The target was a CopY family transcriptional regulator, and the binder a 79-residue miniprotein.

Target sequence: MTGLRLRHRVARGAPRAVGSATMNQLRRLAMGELEAAVMGVLWDTGHWQTAGEVHDRISPVHPVAYTTVMTILVRLWQKGRLERRRSGRAFSYQPVMTRDEDAARRMGEVLAGLADRSGVLNHFVETLPDHDRAELRRLLSARRRPR

Starting binder sequence: EEEEEEEEKEELEEELFELAFNQLEFAEENGMVTIEMIDYFINIIEDIVKESYSKELEEKKDMLKEFKDYLKEKIEKKE

Predicted structure:
Amino acid sequence: MTGLRLRHRVARGAPRAVGSATMNQLRRLAMGELEAAVMGVLWDTGHWQTAGEVHDRISPVHPVAYTTVMTILVRLWQKGRLERRRSGRAFSYQPVMTRDEDAARRMGEVLAGLADRSGVLNHFVETLPDHDRAELRRLLSARRRPR
Amino acid sequence: EEEEEEEEKEELEEELFELAFNQLEFAEENGMVTIEMIDYFINIIEDIVKESYSKELEEKKDMLKEFKDYLKEKIEKKE
Repeated sequence: MTGLRLRHRVARGAPRAVGSATMNQLRRLAMGELEAAVMGVLWDTGHWQTAGEVHDRISPVHPVAYTTVMTILVRLWQKGRLERRRSGRAFSYQPVMTRDEDAARRMGEVLAGLADRSGVLNHFVETLPDHDRAELRRLLSARRRPR
Repeated sequence: EEEEEEEEKEELEEELFELAFNQLEFAEENGMVTIEMIDYFINIIEDIVKESYSKELEEKKDMLKEFKDYLKEKIEKKE
């Protein structure tokens, strides 16, 4: 047997105006929102979850397909935001970092991409509400240990 | 050339899975997905893996089996 070879290539511009325009619009417009919702479910749960378990928790608020949740979990894992382990034939997912740690890491990534970090930090501090600025000052004063 | 053919095969395998998964996702969104549809794609992947082992395709096959299990459970709860 020379093997099954898929020789057919779909080269035409299939109509992307789609069987359900509403559902496709929701998918395109809400993908970032859906990723945030999935992360929120995983952080709130605090343990390893399968795609089915995540879907059960998310679907009352965000009525999305199971396969959409599975795609999001794989993408988040590929980005390094989740770790996964095999449980039988299924994968279970857990965030790499806590909600606060992930937010801090992402802020650091923004800064790392800039040539003038001092300028960005200055603007960031200037835009902080007074409460947050005072808390930042307090935290910096308390941390005197070099690394 | 052998490295190019292997990369083309891997790209084709990824495209095949994406097409299959997109069809299943579309059917799910329209309430038309069935166990038979999922099994059809699982069987295609099994045939490919028998001819040439692929860890990536084995994982994708397991993802389809996970979806199948979910759908069976969903049908059972609705009954």

Every structure and every outcome in this talk was computed, not measured: the verdicts on binding reflect how good each interface looked to a model, no experiment stands behind them, and whether any of these designs really binds is unknown.

## Trial 1: Tyr70→Trp

We began in helix 3 of the binder, with the mutation Tyr70→Trp. In the starting design, the binder's Tyr70 lay against the target's Tyr66 and made a hydrogen bond to the target's His55.

The mutant was predicted to bind better, so it became the parent sequence. The hydrogen bond was gone, but Trp70 now packed against both His55 and Tyr66, and the whole binder had shifted somewhat on the target. A likely reason is size: tryptophan offers a larger aromatic surface to two ring-bearing target residues, which may have outweighed the lost hydrogen bond.

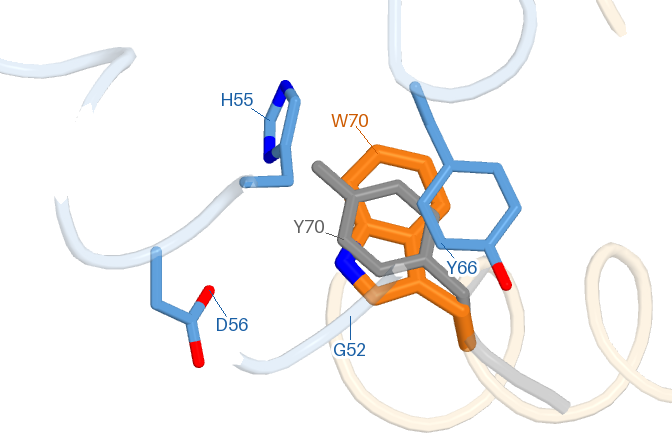
Close-up of Tyr70→Trp, with the old side chain in gray, the new one in orange and target residues Gly52, His55, Asp56 and Tyr66 in blue. The close-ups each come from a single predicted structure, whose polar contacts are dashed; the text follows the consensus of the predictions, so the two can differ.

## Trial 2: Glu36→Gln, Glu59→Phe, Lys65→Asp

Three mutations came together here. The binder's Glu36, in helix 2, had no lasting contact with the target. Glu59, in helix 3, formed a salt bridge with the target's Arg84 and rested against its Phe91. Lys65, also in helix 3, only grazed the target's Arg89.

The triple mutant was predicted to bind worse, and the parent sequence stayed as it was. Phe59 still packed on Phe91 and also reached Arg86, while Asp65 now lay against Arg89. Gln36 touched nothing. Phenylalanine carries no charge, so the salt bridge to Arg84 could not survive, and that may have been costly. With three changes at once, though, the loss can't be pinned on any one of them.

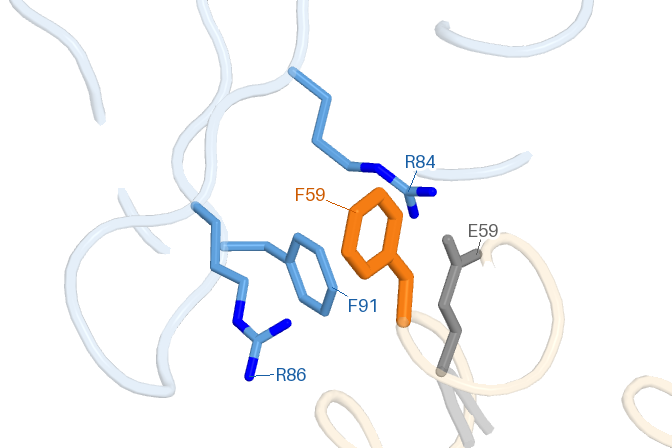
Close-up of Glu59→Phe, with target residues Arg84, Arg86 and Phe91.

## Trial 3: Gln23→Lys

Next came a single mutation in helix 1, Gln23→Lys. In the parent sequence, the binder's Gln23 had no stable contact with the target.

The prediction was essentially unchanged, and the parent sequence was kept. Lys23 found no lasting partner on the target either, although the pose moved a little. A side chain that touches nothing before or after the change would be expected to matter little, and that fits what we saw.

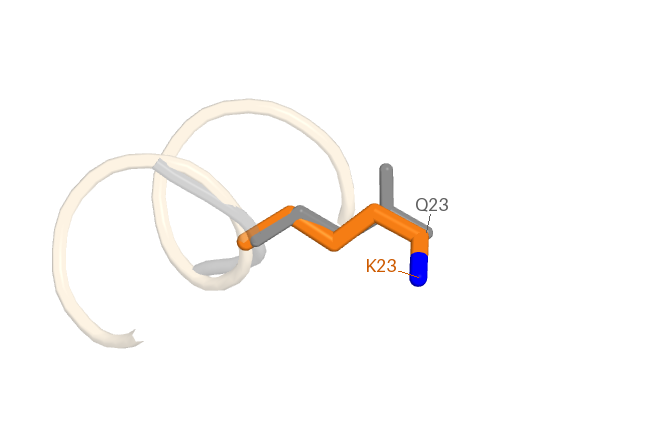
Close-up of Gln23→Lys, where no target residue is close enough to be drawn.

## Trial 4: Glu28→Gln, Met37→Ser, Lys65→Pro

The binder's Glu28, in helix 1, was a busy residue. It packed on the target's Ala65 and Tyr66, and it hydrogen-bonded to the side chain of Thr67 and to the backbone of Tyr66 and Thr67. Met37, in helix 2, had no steady contact, and Lys65, in helix 3, just brushed Arg89.

This combination was predicted to bind far more weakly, and it was not carried forward. Gln28 kept none of the old contacts. The pose shifted, and elsewhere the binder's Asp62 lost its salt bridge with Arg86 and Met63 let go of Val74. Phe21 and Glu25 picked up contacts with Tyr66, but these evidently did not make up the difference. One plausible contributor is Pro65, since proline fits poorly inside a helix; the loss at position 28 may have counted as well, and the trial can't separate them.

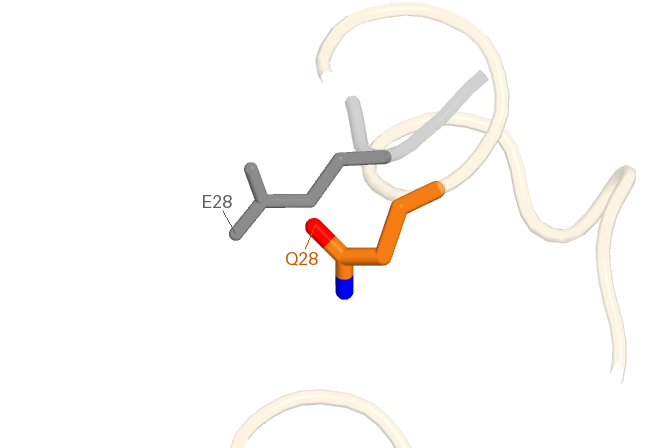
Close-up of Glu28→Gln, where no target residue is close enough to be drawn.

## Trial 5: Gln23→Glu

We returned to position 23 in helix 1, this time with Gln23→Glu. As before, the parent's glutamine had no steady contact with the target.

This mutant was predicted to bind far worse, so the parent sequence stood. On paper it had gained contacts. Glu23 packed on the target's Ala14, the binder's Glu29 and Lys74 formed salt bridges with the target's Arg27 and Asp56, and the binder's Phe41 packed on Val10. All of this came with a shifted pose. The contacts do not explain the drop, and they are a useful reminder that a longer list of contacts need not mean a better predicted interface.

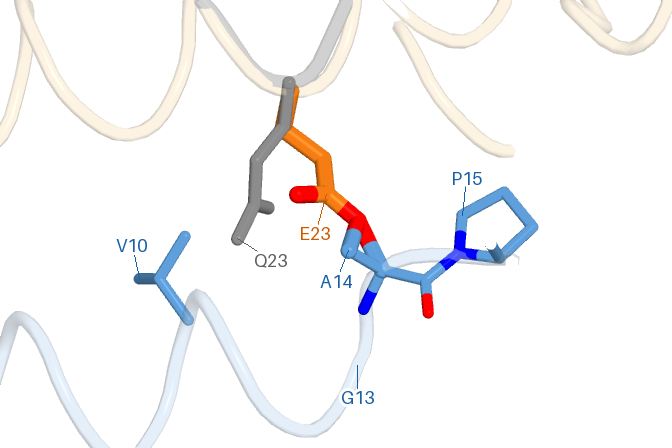
Close-up of Gln23→Glu, with target residues Val10, Gly13, Ala14 and Pro15.

## Trial 6: Phe21→Met, Lys65→Gln

Two mutations were paired here. The binder's Phe21, in helix 1, packed on the target's Thr67 and Met70. Lys65, in helix 3, made only slight contact with Arg89.

The pair was predicted to bind more tightly and became the new parent sequence, now carrying Met21, Gln65 and Trp70. Met21 held on to both Thr67 and Met70, while Gln65 had no steady contact. Elsewhere, the binder's Met63 gained Phe91 and Glu66 lost its packing on Met70. Methionine is nonpolar like phenylalanine but more flexible, which may have helped it settle on this greasy patch. Still, the two mutations arrived together, and the gain belongs to the pair.

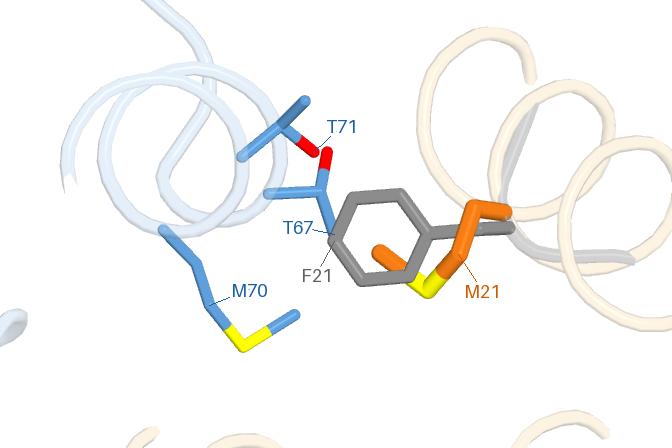
Close-up of Phe21→Met, with target residues Thr67, Met70 and Thr71.

## Trial 7: Phe26→Asp, Phe67→Val

The binder's Phe26, in helix 1, made no steady contact with the target. Phe67, in helix 3, packed on the target's Tyr66 and Thr67.

Together, these mutations were predicted to bind worse, and the parent sequence was retained. Asp26 formed a salt bridge with the target's Arg27, and Val67 kept Tyr66 and Thr67 while adding Met70. The binder's Glu14 and Glu66 also gained contacts, with Gln78 and Met70. Since the interface looked no poorer, the cause may lie within the binder: a large nonpolar residue that doesn't face the target may help hold the helices together, and aspartate could not do that job.

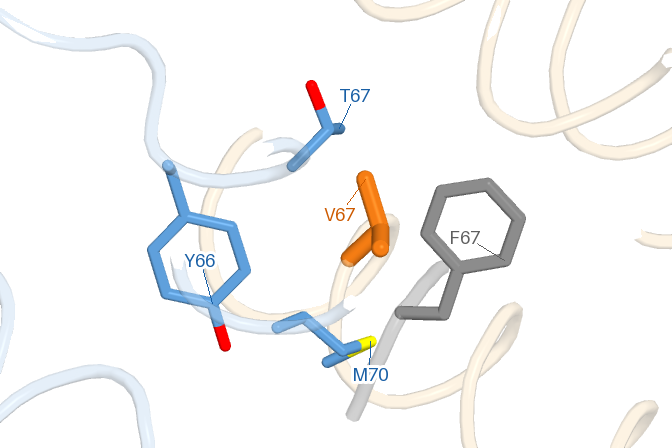
Close-up of Phe67→Val, with target residues Tyr66, Thr67 and Met70.

## Trial 8: Met21→Gln, Glu59→Ala, Glu66→Arg

All three positions touched the target. The binder's Met21 packed on Thr67 and Met70, Glu59 paired with Arg84 and lay on Phe91, and Glu66 rested against Ala90.

The triple mutant was predicted to bind far worse, and the parent sequence remained. The model could not place this variant reliably, so there are no new contacts worth reading. The neighboring target surface is rich in arginine. Removing one negative charge and turning another into a positive one probably worked against binding there, though the share of each mutation is unknown.

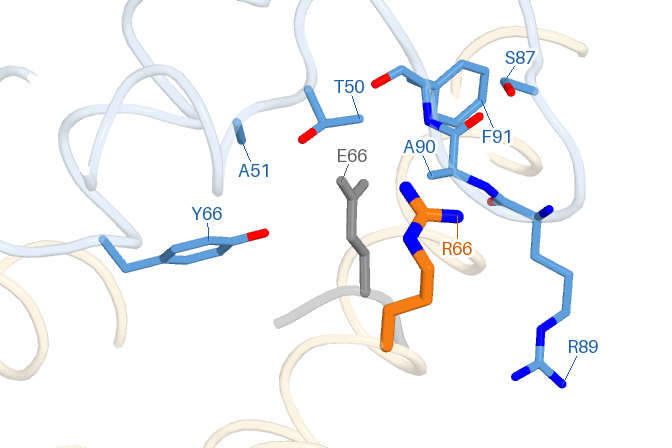
Close-up of Glu66→Arg, with target residues Thr50, Ala51, Tyr66, Ser87, Arg89, Ala90 and Phe91.

## Trial 9: Glu8→Lys, Asn22→Lys, Glu25→Thr

These three mutations all sat in helix 1 of the binder. Glu8 and Asn22 had no steady contact with the target, and Glu25 made a hydrogen bond to the target's Thr68.

The prediction came out about level with the parent sequence, which was kept. Neither new lysine reached the target in a lasting way. Thr25 made its hydrogen bond to Thr67 instead of Thr68. One polar contact had been exchanged for another, which may be why so little changed.

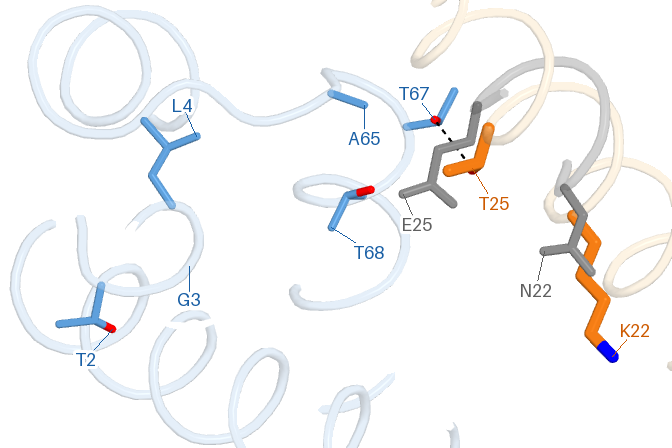
Close-up of Glu25→Thr and Asn22→Lys, with target residues Thr2, Gly3, Leu4, Ala65, Thr67 and Thr68.

## Trial 10: Glu14→Asn

The next mutation, Glu14→Asn, lay in helix 1. In the parent sequence, the binder's Glu14 had no steady contact with the target.

There was no real difference in predicted binding, and the mutation was not carried forward. Asn14 made no steady contact either. With nothing lost or gained at the interface, a flat result is what one would expect.

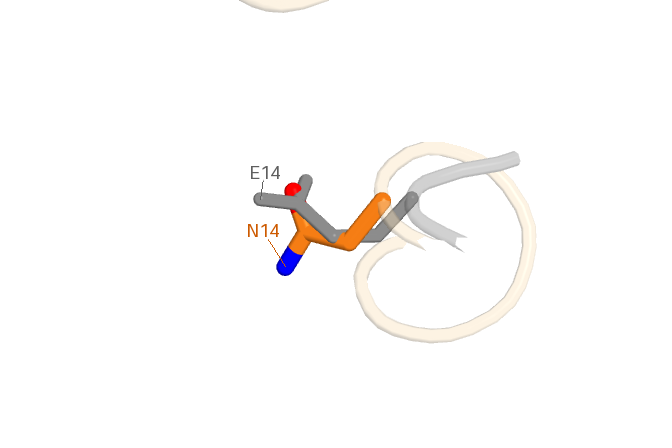
Close-up of Glu14→Asn, where no target residue is close enough to be drawn.

## Trial 11: Glu18→Asp, Glu25→Thr, Met63→Leu

Here Glu25→Thr reappeared with two new partners. The binder's Glu18, in helix 1, had no steady contact. Glu25 hydrogen-bonded to Thr68, and Met63, in helix 3, packed on the target's Met70, Val74 and Phe91.

This trio was predicted to bind better, and it became the parent sequence, adding Asp18, Thr25 and Leu63. Leu63 kept all three of its predecessor's contacts, Thr25 bonded to Thr67, and Asp18 touched nothing steadily. Elsewhere, the binder's Glu14 gained a hydrogen bond to Gln78, and Glu66 gained both packing on Met70 and a hydrogen bond to the backbone of Phe91. Leucine is another nonpolar side chain, so it suits the same greasy pocket, but the trial does not show which mutation brought the improvement.

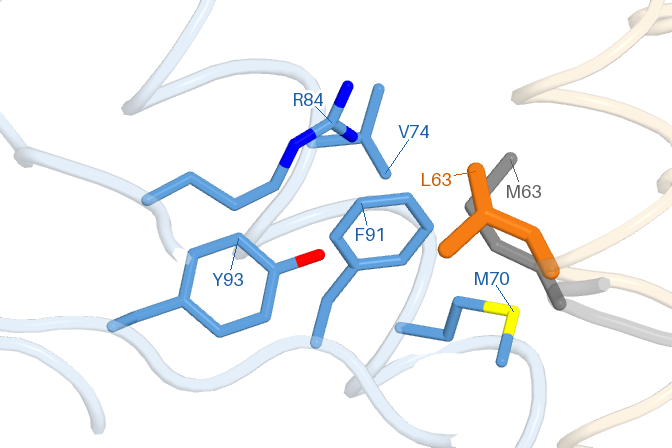
Close-up of Met63→Leu, with target residues Met70, Val74, Arg84, Phe91 and Tyr93.

## Trial 12: Glu29→Gln

This was a single mutation in helix 1, Glu29→Gln. The binder's Glu29 only skimmed the target's Ala65 and Thr68.

The mutant was predicted to bind far more weakly, and the parent sequence was unchanged. Gln29 skimmed the same two residues. At a distance, though, Glu14 lost its hydrogen bond to Gln78 and Glu66 lost its packing on Met70. The mutation removed a negative charge, which may have mattered, but the contacts at position 29 itself don't account for so large a drop.

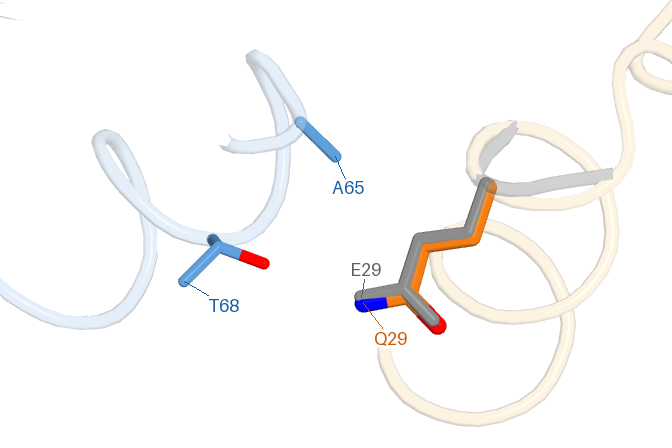
Close-up of Glu29→Gln, with target residues Ala65 and Thr68.

## Trial 13: Lys9→Gln

Near the start of helix 1, the mutation was Lys9→Gln. The binder's Lys9 had no steady contact with the target.

Predicted binding held steady, and the parent sequence was kept. Gln9 was as idle as the lysine had been. The pose shifted slightly, and the binder's Gln65 came to rest on Arg89. Position 9 seems to lie outside the working interface, so the loss of its charge probably had little to act on.

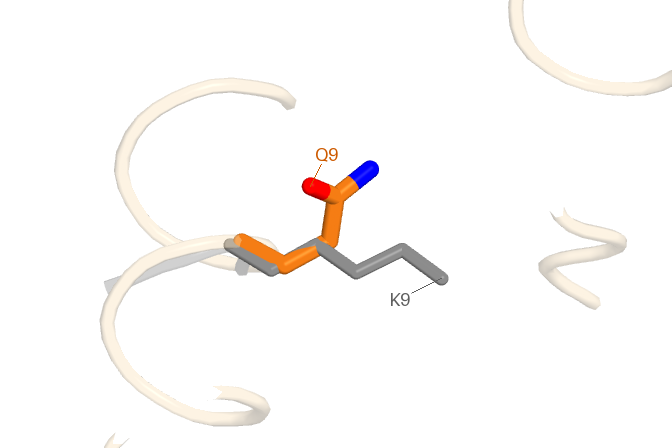
Close-up of Lys9→Gln, where no target residue is close enough to be drawn.

## Trial 14: Asp69→Met

The binder's Asp69, in helix 3, formed a salt bridge with the target's Arg89. The mutation was Asp69→Met.

The result was a near tie, and the parent sequence stayed. Met69 had no steady contact, so the salt bridge was gone. The hydrogen bond from Glu14 to Gln78 and the packing of Met21 on Met70 disappeared too. Methionine can't replace a charge, so the prediction apparently placed little weight on this particular salt bridge.

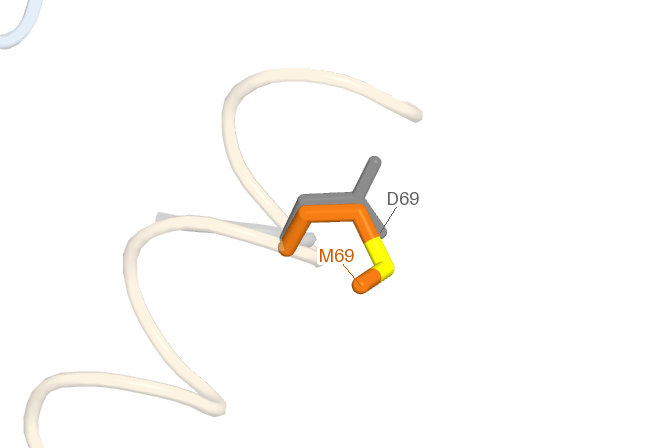
Close-up of Asp69→Met, where no target residue is close enough to be drawn.

## Trial 15: Phe67→Val

Phe67→Val came back, now on its own. The binder's Phe67 packed on the target's Tyr66 and Thr67.

This time the prediction barely moved, and the parent sequence was kept. Val67 again covered Tyr66 and Thr67 and added Met70. Valine is smaller but still nonpolar, which may be enough here. The result also suggests that Asp26 was the more harmful half of trial 7, although the parent sequence had changed in between.

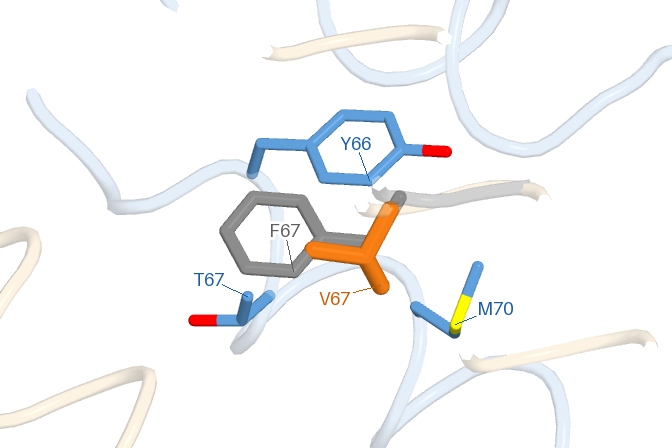
Close-up of Phe67→Val alone, with target residues Tyr66, Thr67 and Met70.

## Trial 16: Gln65→Tyr, Glu79→Gln

The binder's Gln65, in helix 3, barely met the target's Arg89. Glu79, the last residue of the chain, had no steady contact.

The double mutant was predicted to bind about as well as the parent sequence, which was not replaced. Tyr65 packed on Arg89, the binder's Asp18 picked up a salt bridge with Arg75, and Gln79 remained free. A larger side chain did cover more of Arg89, but that extra contact seems to have added little.

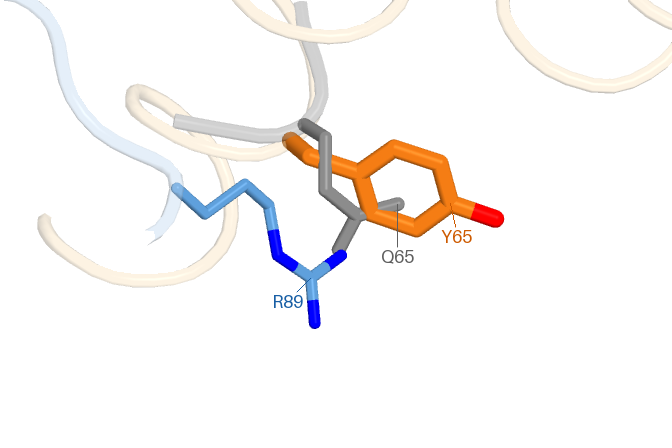
Close-up of Gln65→Tyr, with target residue Arg89.

## Trial 17: Glu11→Lys, Ala20→Ile, Glu59→Ser

Two of these mutations were in helix 1, where the binder's Glu11 and Ala20 had no steady contact with the target. The third was in helix 3, where Glu59 held its salt bridge with Arg84 and packed on Phe91.

The combination was predicted to bind far worse, and the parent sequence stood. No trustworthy pose emerged, so new contacts can't be described. Serine is small and uncharged and could not maintain the salt bridge, a likely part of the problem, but the other two mutations may have contributed.

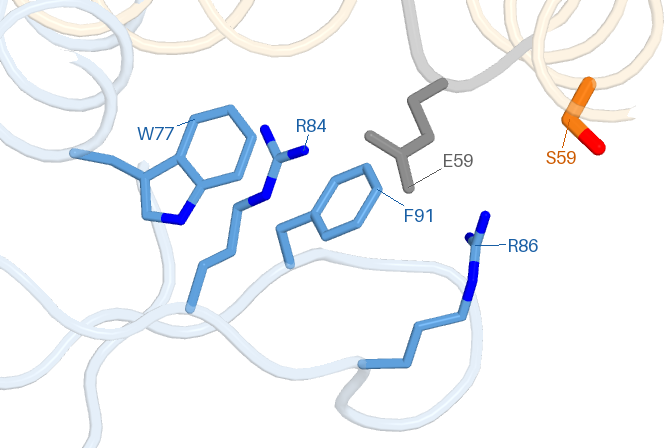
Close-up of Glu59→Ser, with target residues Trp77, Arg84, Arg86 and Phe91.

## What this target wants from a binder

The best design overall was the parent sequence set in trial 11, carrying Asp18, Met21, Thr25, Leu63, Gln65 and Trp70. It was predicted to bind far better than the starting design.

Final binder sequence: EEEEEEEEKEELEEELFDLAMNQLTFAEENGMVTIEMIDYFINIIEDIVKESYSKELEEKKDLLQEFKDWLKEKIEKKE

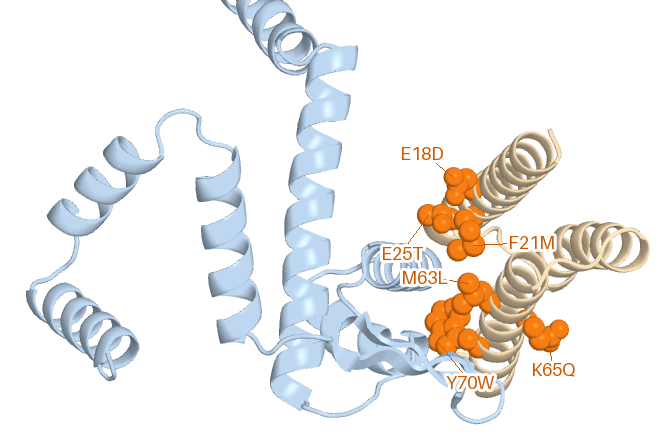
The whole final complex, with the target in pale blue, the binder in pale orange and the side chains that differ from the start as orange spheres.

The predictions favor a nonpolar face on the binder, set against the target's Tyr66, Thr67, Met70, Val74 and Phe91. Positions 21, 63 and 67 supply it. Methionine at 21 and leucine at 63 both arrived in improved combinations, and position 67 accepted phenylalanine or valine. At position 70, a broad aromatic is favored: tryptophan against His55 and Tyr66 gave a gain on its own.

Around that face, the predictions favor acidic residues. Glu59 met Arg84, and each trial that replaced it, with phenylalanine, alanine or serine, came out worse, though always alongside other mutations. Glu28, with its bonds near Thr67, and Glu66, near Ala90 and Phe91, also look worth keeping, with the same caution. Asp62 paired with Arg86 in the final design but was never tested. Not every charge counted equally: Asp69 could be replaced with little effect, while changing Glu29 to glutamine was costly for reasons the contacts don't show.

Position 65, beside Arg89, looks forgiving of glutamine or tyrosine; aspartate and proline there appeared only in combinations that did worse. At position 25, threonine can stand in for glutamate.

As for what to avoid, the predictions speak against glutamate at position 23, where lysine was harmless, and probably against aspartate at position 26. They also advise caution with arginine at position 66, facing a surface already rich in positive charge.